The surface that this nanobody covered on bacterial holo-[acyl-carrier-protein] synthase was built mostly from helices, with a short stretch of strand on one side and a loop on another. It mixed hydrophobic side chains with charged ones, many of them basic.

Target sequence: MILGIGTDLVEIQRIRDSIAKGNRLARRILTPAEQSYVEEKQDPAPFIAARFAAKEAILKALGTGLADGINWTDMEIQRDAKGAPSVHLSGRAAEIATTKGVQTIHISLSHTRNQALAFALAEGNPPQ

Starting nanobody: EVQLVESGGGLVQAGGSLRLSCVASGINVDDHILAWYRQPPGNERDWVATIIEELTTYADSVKGRFTVSRDNAKNTLYLQMNSLEPEDTATYYCWDHDNQIWGQGTLVTVSS

Predicted complex (target, then binder):
């Protein structure tokens, strides 16, 4: 059953503004694998924005946040064998998802020139 | 040592506005991931807003009504709350992700 949903919309220009001041944002939000992926791009901002939006959507779908001990790096946005985006949870995020009975998190990403959108759906069985 | 001290709470009528302040010591507010949380009476703490460098993000229930900002000269984080509703009644907390430190909270009561 559906245990939660979340969406987030990120203005790509805000990511560009943060990058222009240094690369601290990417290091705070992205795993090393994600950092390598976005650094391969001539323009990393849309890819960073999409991953930030995805992670925010996942937190909303789980009904949790950073104050529960979660870091953005507990969530790694990946691509499955068919090229569709997926998420791997680790650390505290994985513990909370398990406690809530979440078995699968589905994500979908889209963007325009100016904005990145993410949707997350948490699926599973609520604990007794 | 790191301390966060919230202020600016009080009683306000629905539709009104308040600005909360969170004065920090032991950190620079421009270097940290900071957030606002709130705890409605008899409920758990709910996330309200986060600020990371140039990025701000908001809970869906407050988006468009609340704005987080900071003043580096005063080492202070702000939460501007507009179009307040009775459901916004809560104790509001400032939180520093990097040190995992909470402020003591400031009570906001919104009456109809």
């Amino acid at each position: 059953m559906i245990l939660g949903i979340g969406t987030d919309l990120v203005e790509i220009q805000r990511i560009r503004d943060s990058i222009a001041k240094g690369n601290r944002l990417a290091r705070r939000i992205l795993t090393p694998a994600e950092q390598s992926y976005v650094e391969e791009k001539q323009d990393p901002a849309p890819f960073i924005a999409a991953r930030f939006a995805a992670k925010e959507a996942i937190l909303k779908a789980l009904g949790t946040g950073l104050a529960d001990g979660i870091n953005w790096t507990d969530m790694e946005i990946q691509r499955d064998a068919k090229g569709a985006p997926s998420v791997h949870l680790s650390g505290r995020a994985a513990e909370i998802a398990t406690t809530k009975g979440v078995q699968t998190i589905h994500i979908s990403l889209s963007h325009t020139r100016n904005q990145a959108l993410a949707f997350a759906l948490a699926e599973g069985n609520p604990p007794q | 040592e790191v301390q966060l001290v919230e202020s600016g709470g009080g009683l306000v009528q629905a539709g009104g506005s308040l600005r909360l302040s969170c004065v920090a010591s032991g950190i620079n507010v421009d270097d940290h991931i900071l957030a606002w949380y709130r705890q409605p009476p008899g409920n758990e703490r709910d996330w309200v807003a986060t600020i990371i460098e140039e990025l701000t993000t908001y809970a869906d229930s407050v988006k468009g009504r609340f704005t987080v900002s900071r003043d580096n000269a005063k080492n202070t984080l702000y939460l501007q709350m507009n179009s307040l509703e009775p459901e916004d009644t809560a104790t509001y907390y400032c939180w520093d992700h990097d040190n995992q430190i909470w402020g003591q909270g400031t009570l906001v009561t919104v009456s109809s």

Residues are numbered sequentially along each chain, without an antibody numbering scheme. All structures and outcomes here were computed, and no affinity was measured.

In the starting model, the binder's CDR2 lay against target residues Ile15, Leu25, Phe52 and Trp72, with Arg14, Lys21 and Arg24 nearby. CDR1 reached the target's Arg24, Arg28 and Trp72, while CDR3 and the framework covered its Leu66, Ala67 and Lys60. Each variant carried one edit and was compared with the incumbent, the best design up to that point.

## Variant 1: position 54

With phenylalanine in place of Glu54 in CDR2, predicted target engagement was comparable to the incumbent's. The glutamate had rested against target Asp17 and Ser18 and formed a salt bridge with Lys21. The ring packed against all of these, so nonpolar contact may have compensated for the lost charge pair. The starting design remained the incumbent.

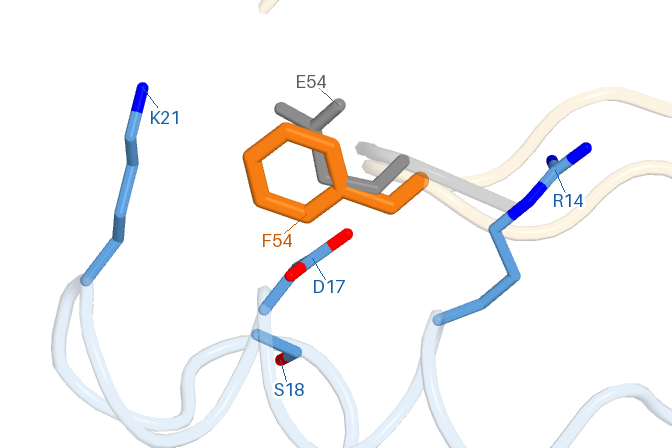
Phenylalanine in place of binder Glu54, near target Arg14, Asp17, Ser18 and Lys21, with the old side chain gray, the new one orange and target residues blue. These views use one predicted model apiece and draw its polar contacts as dashes; the text goes by what most predictions agree on, which may be fewer bonds.

## Variant 2: position 57

Introducing histidine in place of Thr57 in CDR2 brought a decline in predicted binding. Threonine had packed against target Phe52 and Glu56 and hydrogen-bonded to the latter. Histidine still touched Glu56, but left Phe52 and made its hydrogen bond to Asp8 instead. The larger ring apparently could not reproduce threonine's fit, and the edit was dropped.

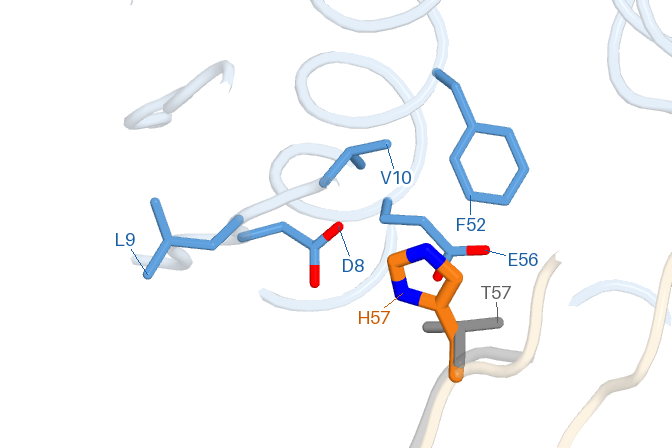
Histidine in place of binder Thr57, with target Asp8, Phe52 and Glu56.

## Variant 3: position 95

Given phenylalanine in place of Trp95 in CDR3, modelled binding stayed level. Tryptophan had covered target Leu66 and Ala67, whereas the smaller ring reached only Ala67. The lost contact seemed dispensable, perhaps because the binder's His97 also lay against Leu66. The incumbent kept its tryptophan.

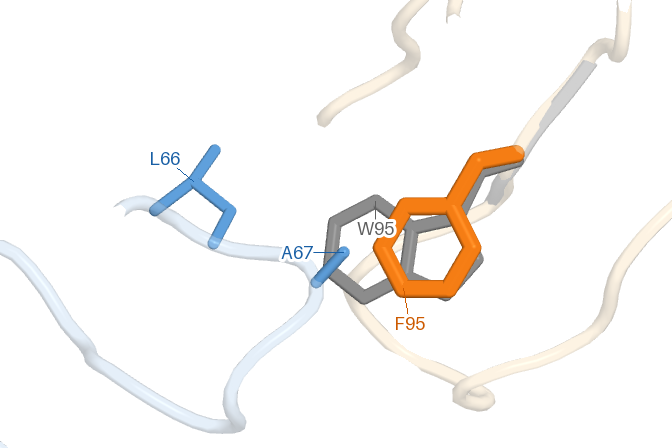
Phenylalanine in place of binder Trp95, with target Leu66 and Ala67.

## Variant 4: position 52

The effect of proline in place of Ile52 in CDR2 was a large reduction in predicted engagement. Isoleucine had nestled among the target's Leu25, Phe52 and Trp72, but the variant could not be placed reliably on the target. Proline restricts the backbone and lacks an amide hydrogen, so it may have distorted CDR2 as well as removing hydrophobic contact. It was discarded.

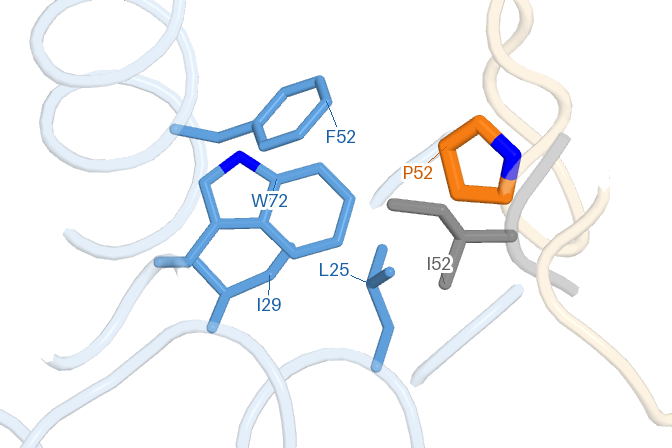
Proline in place of binder Ile52, with target Leu25, Ile29, Phe52 and Trp72.

## Variant 5: position 28

Putting threonine in place of Asn28 in CDR1 produced no real shift in predicted binding. Neither side chain held a steady contact with the target. Elsewhere, a backbone hydrogen bond appeared between binder Glu54 and target Arg14, without evident benefit, and the incumbent stood.

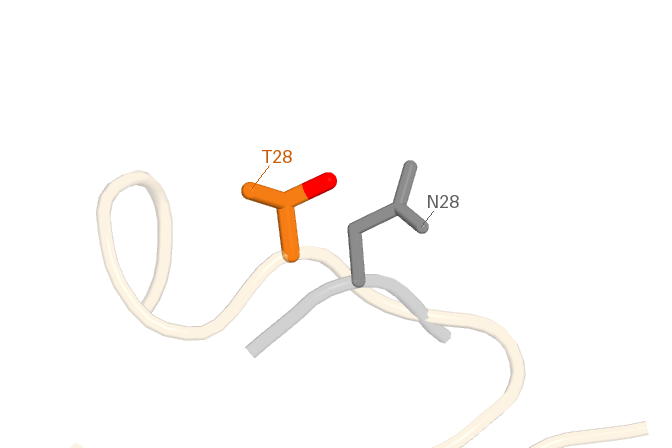
Threonine in place of binder Asn28, with no target residue near enough to draw.

## Variant 6: position 33

Computed binding, given tryptophan in place of Ile33 in CDR1, dropped. Isoleucine had packed against both Arg28 and Trp72 of the target, while the indole touched only Trp72. An arginine's aliphatic stem offers useful packing surface, and the bulky ring was probably the wrong shape to use it here. Isoleucine was retained.

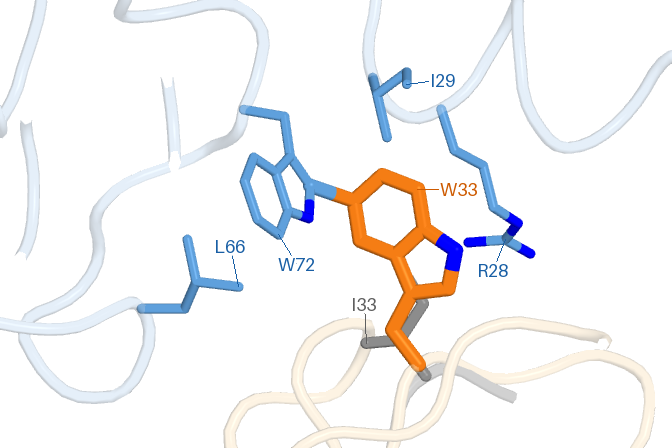
Tryptophan in place of binder Ile33, with target Arg28, Ile29, Leu66 and Trp72.

## Variant 7: position 54

Aspartate in place of Glu54 left predicted engagement comparable to the incumbent's. The shorter acid kept the salt bridge to target Lys21 but no longer packed against Asp17 and Ser18, and binder Glu53 lost its hydrogen bond to the backbone of target Leu25. Together with the phenylalanine variant, this suggested a tolerant position. Glutamate stayed.

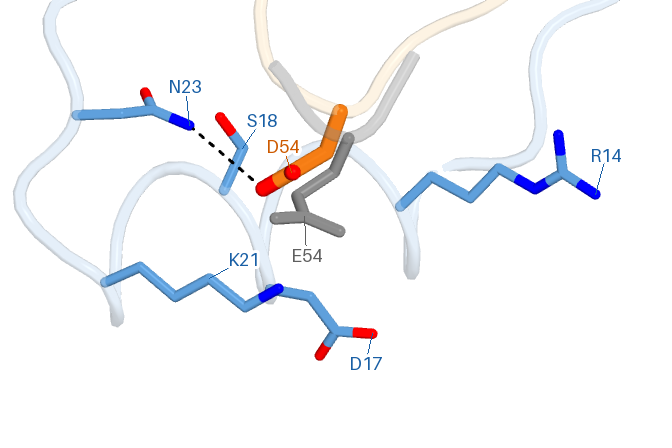
Aspartate in place of binder Glu54, with target Asp17, Ser18 and Lys21.

## Variant 8: position 58

Introducing phenylalanine in place of Tyr58 in CDR2 caused no appreciable shift in modelled binding. Both residues only grazed target Lys60, so the tyrosine hydroxyl seemed to contribute little to the interface. The edit was not adopted.

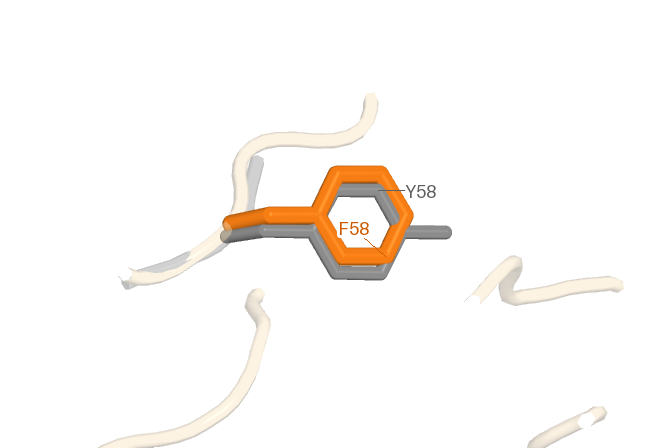
Phenylalanine in place of binder Tyr58, with no target residue close enough to show.

## Variant 9: position 56

Given valine in place of Thr56 in CDR2, predicted binding held level. Threonine had no persistent partner on the target, and valine merely brushed Arg14. Exchanging a hydroxyl for a methyl preserves shape, and presumably mattered little at the margin of the interface. The incumbent was unchanged.

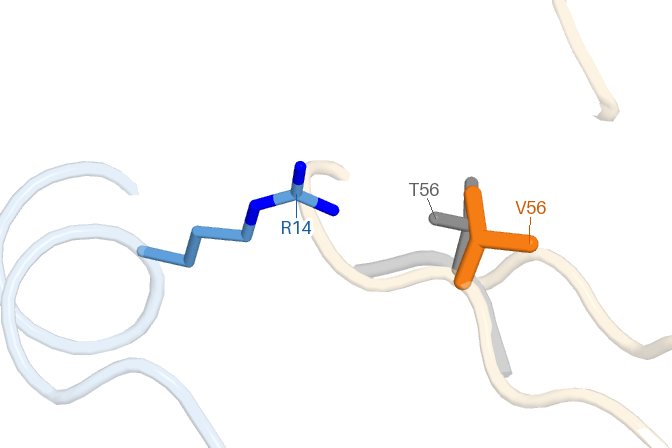
Valine in place of binder Thr56, with target Arg14.

## Variant 10: position 33

The effect of aspartate in place of Ile33 was reduced engagement in the prediction. Aspartate formed a salt bridge with target Arg28, and a backbone hydrogen bond appeared between binder Glu54 and target Arg14, but isoleucine's packing against Arg28 and Trp72 was gone. The charge pair apparently did not repay the loss of nonpolar contact, and the variant was set aside.

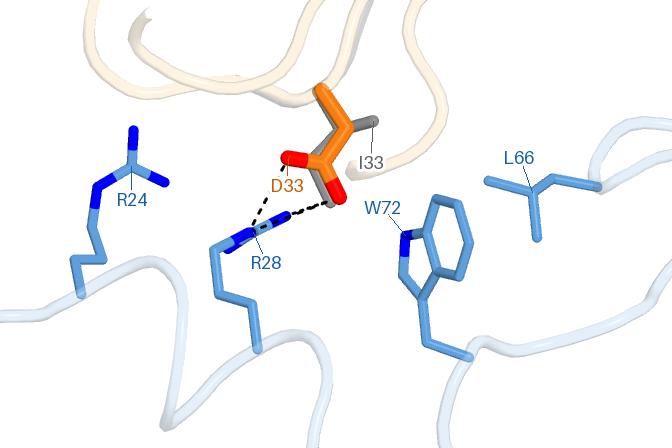
Aspartate in place of binder Ile33, with target Arg24, Arg28, Leu66 and Trp72.

## Variant 11: position 98

Putting glutamate in place of Asp98 in CDR3 made little difference to predicted binding. Aspartate had formed a salt bridge with target Arg28, which the longer acid scarcely reached. That bridge therefore seemed to contribute little, as is common for charge pairs open to water. Aspartate remained.

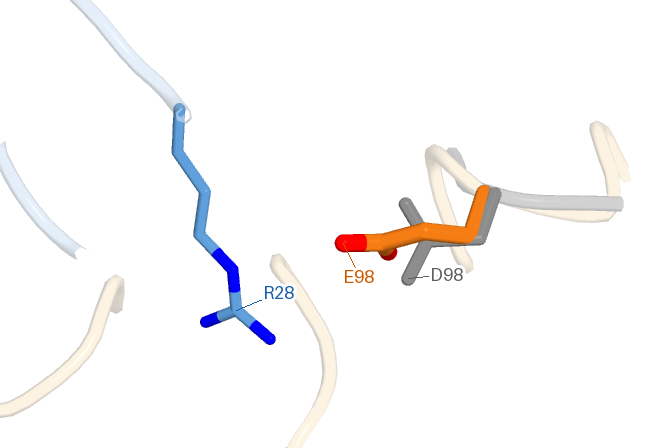
Glutamate in place of binder Asp98, with target Arg28.

## Variant 12: position 55

Modelled binding, given arginine in place of Leu55 in CDR2, dropped steeply. Leucine had occupied a site lined by target Arg14, Ile15, Leu25 and Phe52, and with arginine no dependable arrangement of the complex emerged. A likely cause was the cost of forcing a long, positive side chain into a hydrophobic site beside another arginine. Leucine was kept.

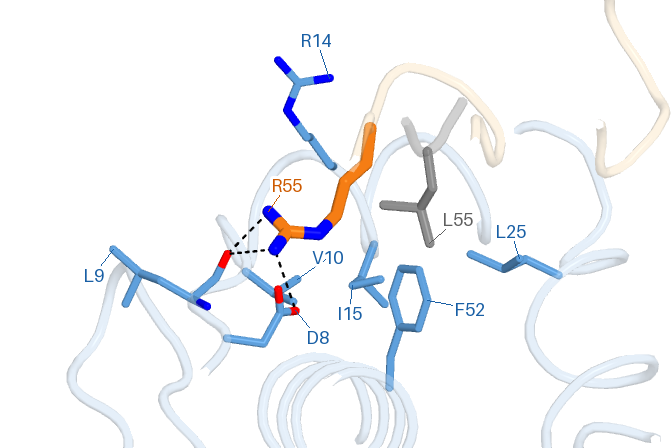
Arginine in place of binder Leu55, with target Arg14, Ile15, Leu25 and Phe52.

## Variant 13: position 99

With serine in place of Asn99 in CDR3, predicted engagement improved relative to the incumbent. Neither residue made lasting contact with the target, so the contacts did not explain the gain. This variant became the incumbent, and Ser99 was carried forward.

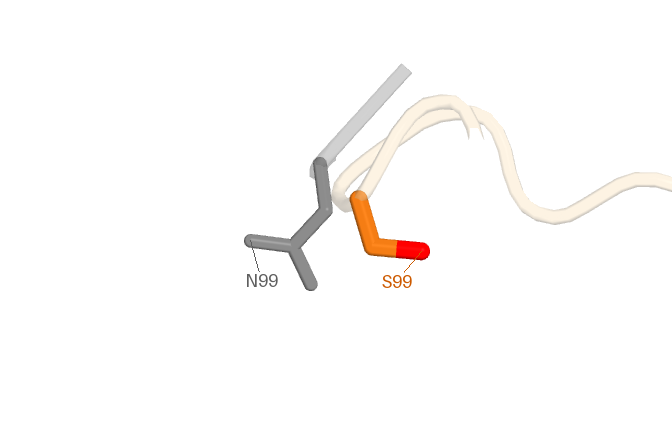
Serine in place of binder Asn99, with no target residue within drawing range.

## Variant 14: position 57

Introducing leucine in place of Thr57 brought a large decline in computed binding. Leucine packed against target Phe52 and Glu56 and also reached Trp72, but could not make threonine's hydrogen bond to Glu56. Binder Trp47 and the backbone of Tyr58 lost their contacts with target Lys60, and binder Leu55 parted from target Ile15. As with histidine, a larger side chain lacking the bond to Glu56 seemed to fit poorly, here disturbing its neighbors too. Threonine stayed.

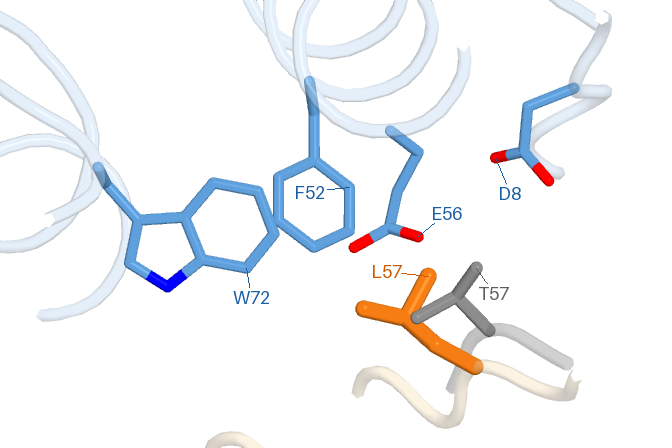
Leucine in place of binder Thr57, with target Asp8, Phe52, Glu56 and Trp72.

## Variant 15: position 33

Given arginine in place of Ile33, predicted binding fell sharply. In the current incumbent's model, isoleucine packed against target Arg28, whereas the variant yielded no trustworthy complex. Added length and repulsion from Arg28 were plausible causes. The edit was rejected.

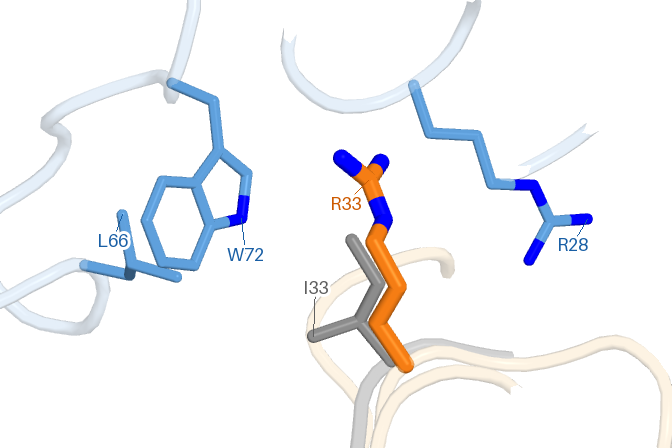
Arginine in place of binder Ile33, with target Arg28, Leu66 and Trp72.

## Variant 16: position 33

The effect of leucine in place of Ile33 was a reduction in modelled engagement. Leucine left target Arg28 and packed against Leu66 and Trp72, while binder Ile52 picked up contact with Arg28. Leucine and isoleucine are isomers, so hydrophobicity alone was evidently insufficient. The branch at isoleucine's beta carbon may have suited the site better, and the incumbent held.

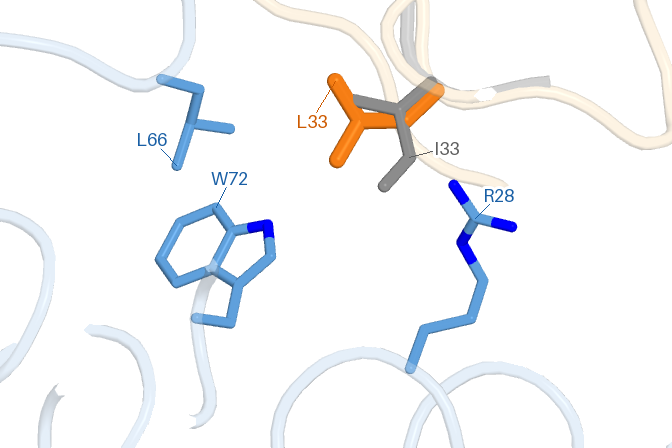
Leucine in place of binder Ile33, with target Arg28, Leu66 and Trp72.

## Variant 17: position 52

Putting valine in place of Ile52 gave an improvement in predicted binding. The incumbent's isoleucine had packed against target Leu25 and Phe52. Valine kept those contacts and reached Trp72, which binder Thr50 now touched as well, although binder Glu53 lost its hydrogen bond to the backbone of target Leu25. Removing one carbon may have let CDR2 settle closer, without the backbone constraint that proline imposed. The variant, carrying Val52 and Ser99, became the incumbent.

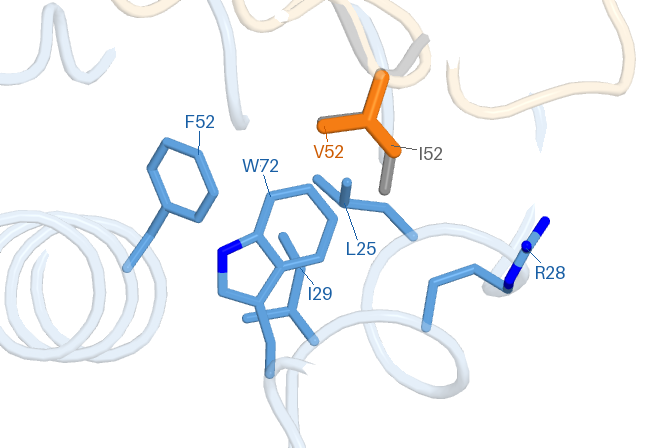
Valine in place of binder Ile52, with target Leu25, Arg28, Phe52 and Trp72.

## Variant 18: position 33

Computed binding, given valine in place of Ile33, rose. Isoleucine in this incumbent packed against target Arg28 and Trp72, and valine did the same, while the backbone of binder Glu54 lost hydrogen bonds to target Arg14 and Ser18. These contacts did not account for the gain, but the series at this position suggested a preference for a compact, nonpolar, beta-branched residue. Val33 joined Val52 and Ser99 in the new incumbent.

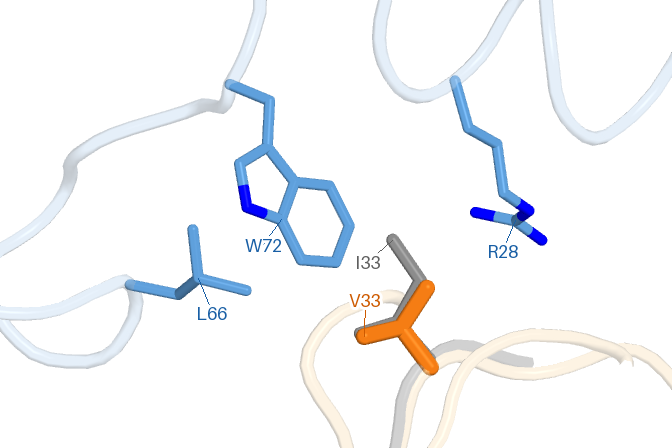
Valine in place of binder Ile33, with target Arg28, Leu66 and Trp72.

## Variant 19: position 53

With isoleucine in place of Glu53 in CDR2, predicted engagement was reduced. Both side chains packed against target Arg24 and Leu25, but only glutamate could form the salt bridge to Arg24 and the hydrogen bond to Ser18. The binder's Asp30 gained a backbone hydrogen bond to Arg24, and its Val52 reached Arg28. However, binder Trp47, Glu54 and Leu55 lost packing against target Lys60, Asp17 and Arg14, respectively. The carboxylate probably helped to position the loop, and glutamate was retained.

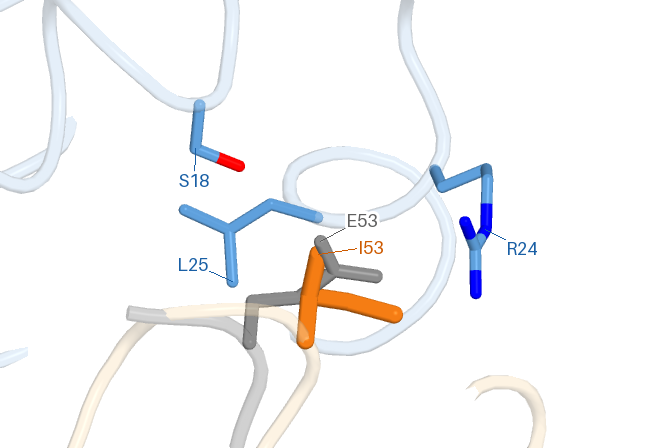
Isoleucine in place of binder Glu53, with target Ser18, Arg24 and Leu25.

## What the predictions favored

The best design was variant 18, with valine in place of Ile33, valine in place of Ile52 and serine in place of Asn99. Its predicted binding was far better than that of the starting nanobody, and its interface was modelled with confidence.

Final nanobody: EVQLVESGGGLVQAGGSLRLSCVASGINVDDHVLAWYRQPPGNERDWVATIVEELTTYADSVKGRFTVSRDNAKNTLYLQMNSLEPEDTATYYCWDHDSQIWGQGTLVTVSS

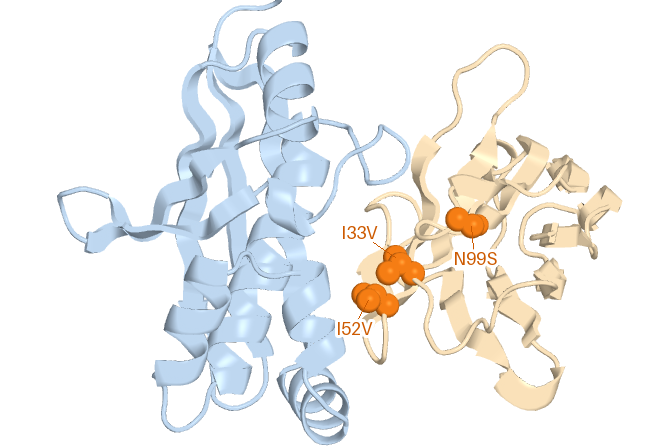
The final complex, with the target pale blue, the binder pale orange and the side chains that differ from the start as orange spheres.

The predictions favored modestly sized aliphatic side chains over the target's hydrophobic patch. Binder Val52 and Leu55 shared target Leu25 and Phe52, with Leu55 extending to Ile15 and Val52 to Trp72. Binder Val33 fitted against target Trp72 and Arg28. Beside this core, the preferred polar residues were a small hydrogen-bonding threonine at binder position 57, facing target Glu56, and a glutamate at 53, facing target Arg24 and Ser18.

Binder Tyr37, Trp95, His97 and Trp102 covered the target's loop at Leu66 and Ala67, and binder Trp47 and Asp60 met target Lys60. Of these, only Trp95 was varied, and it accepted a smaller aromatic ring. Binder positions 28, 54, 56, 58 and 98 also tolerated the edits tried, while serine at 99 was favored for reasons that remained unclear.

On these predictions, a binder for this surface should avoid arginine at 33 or 55, proline at 52, bulkier residues at 57 and loss of the acid at 53. At 33 it should also avoid tryptophan, leucine and aspartate, since neither extra hydrophobic bulk nor a new salt bridge matched a compact, beta-branched side chain.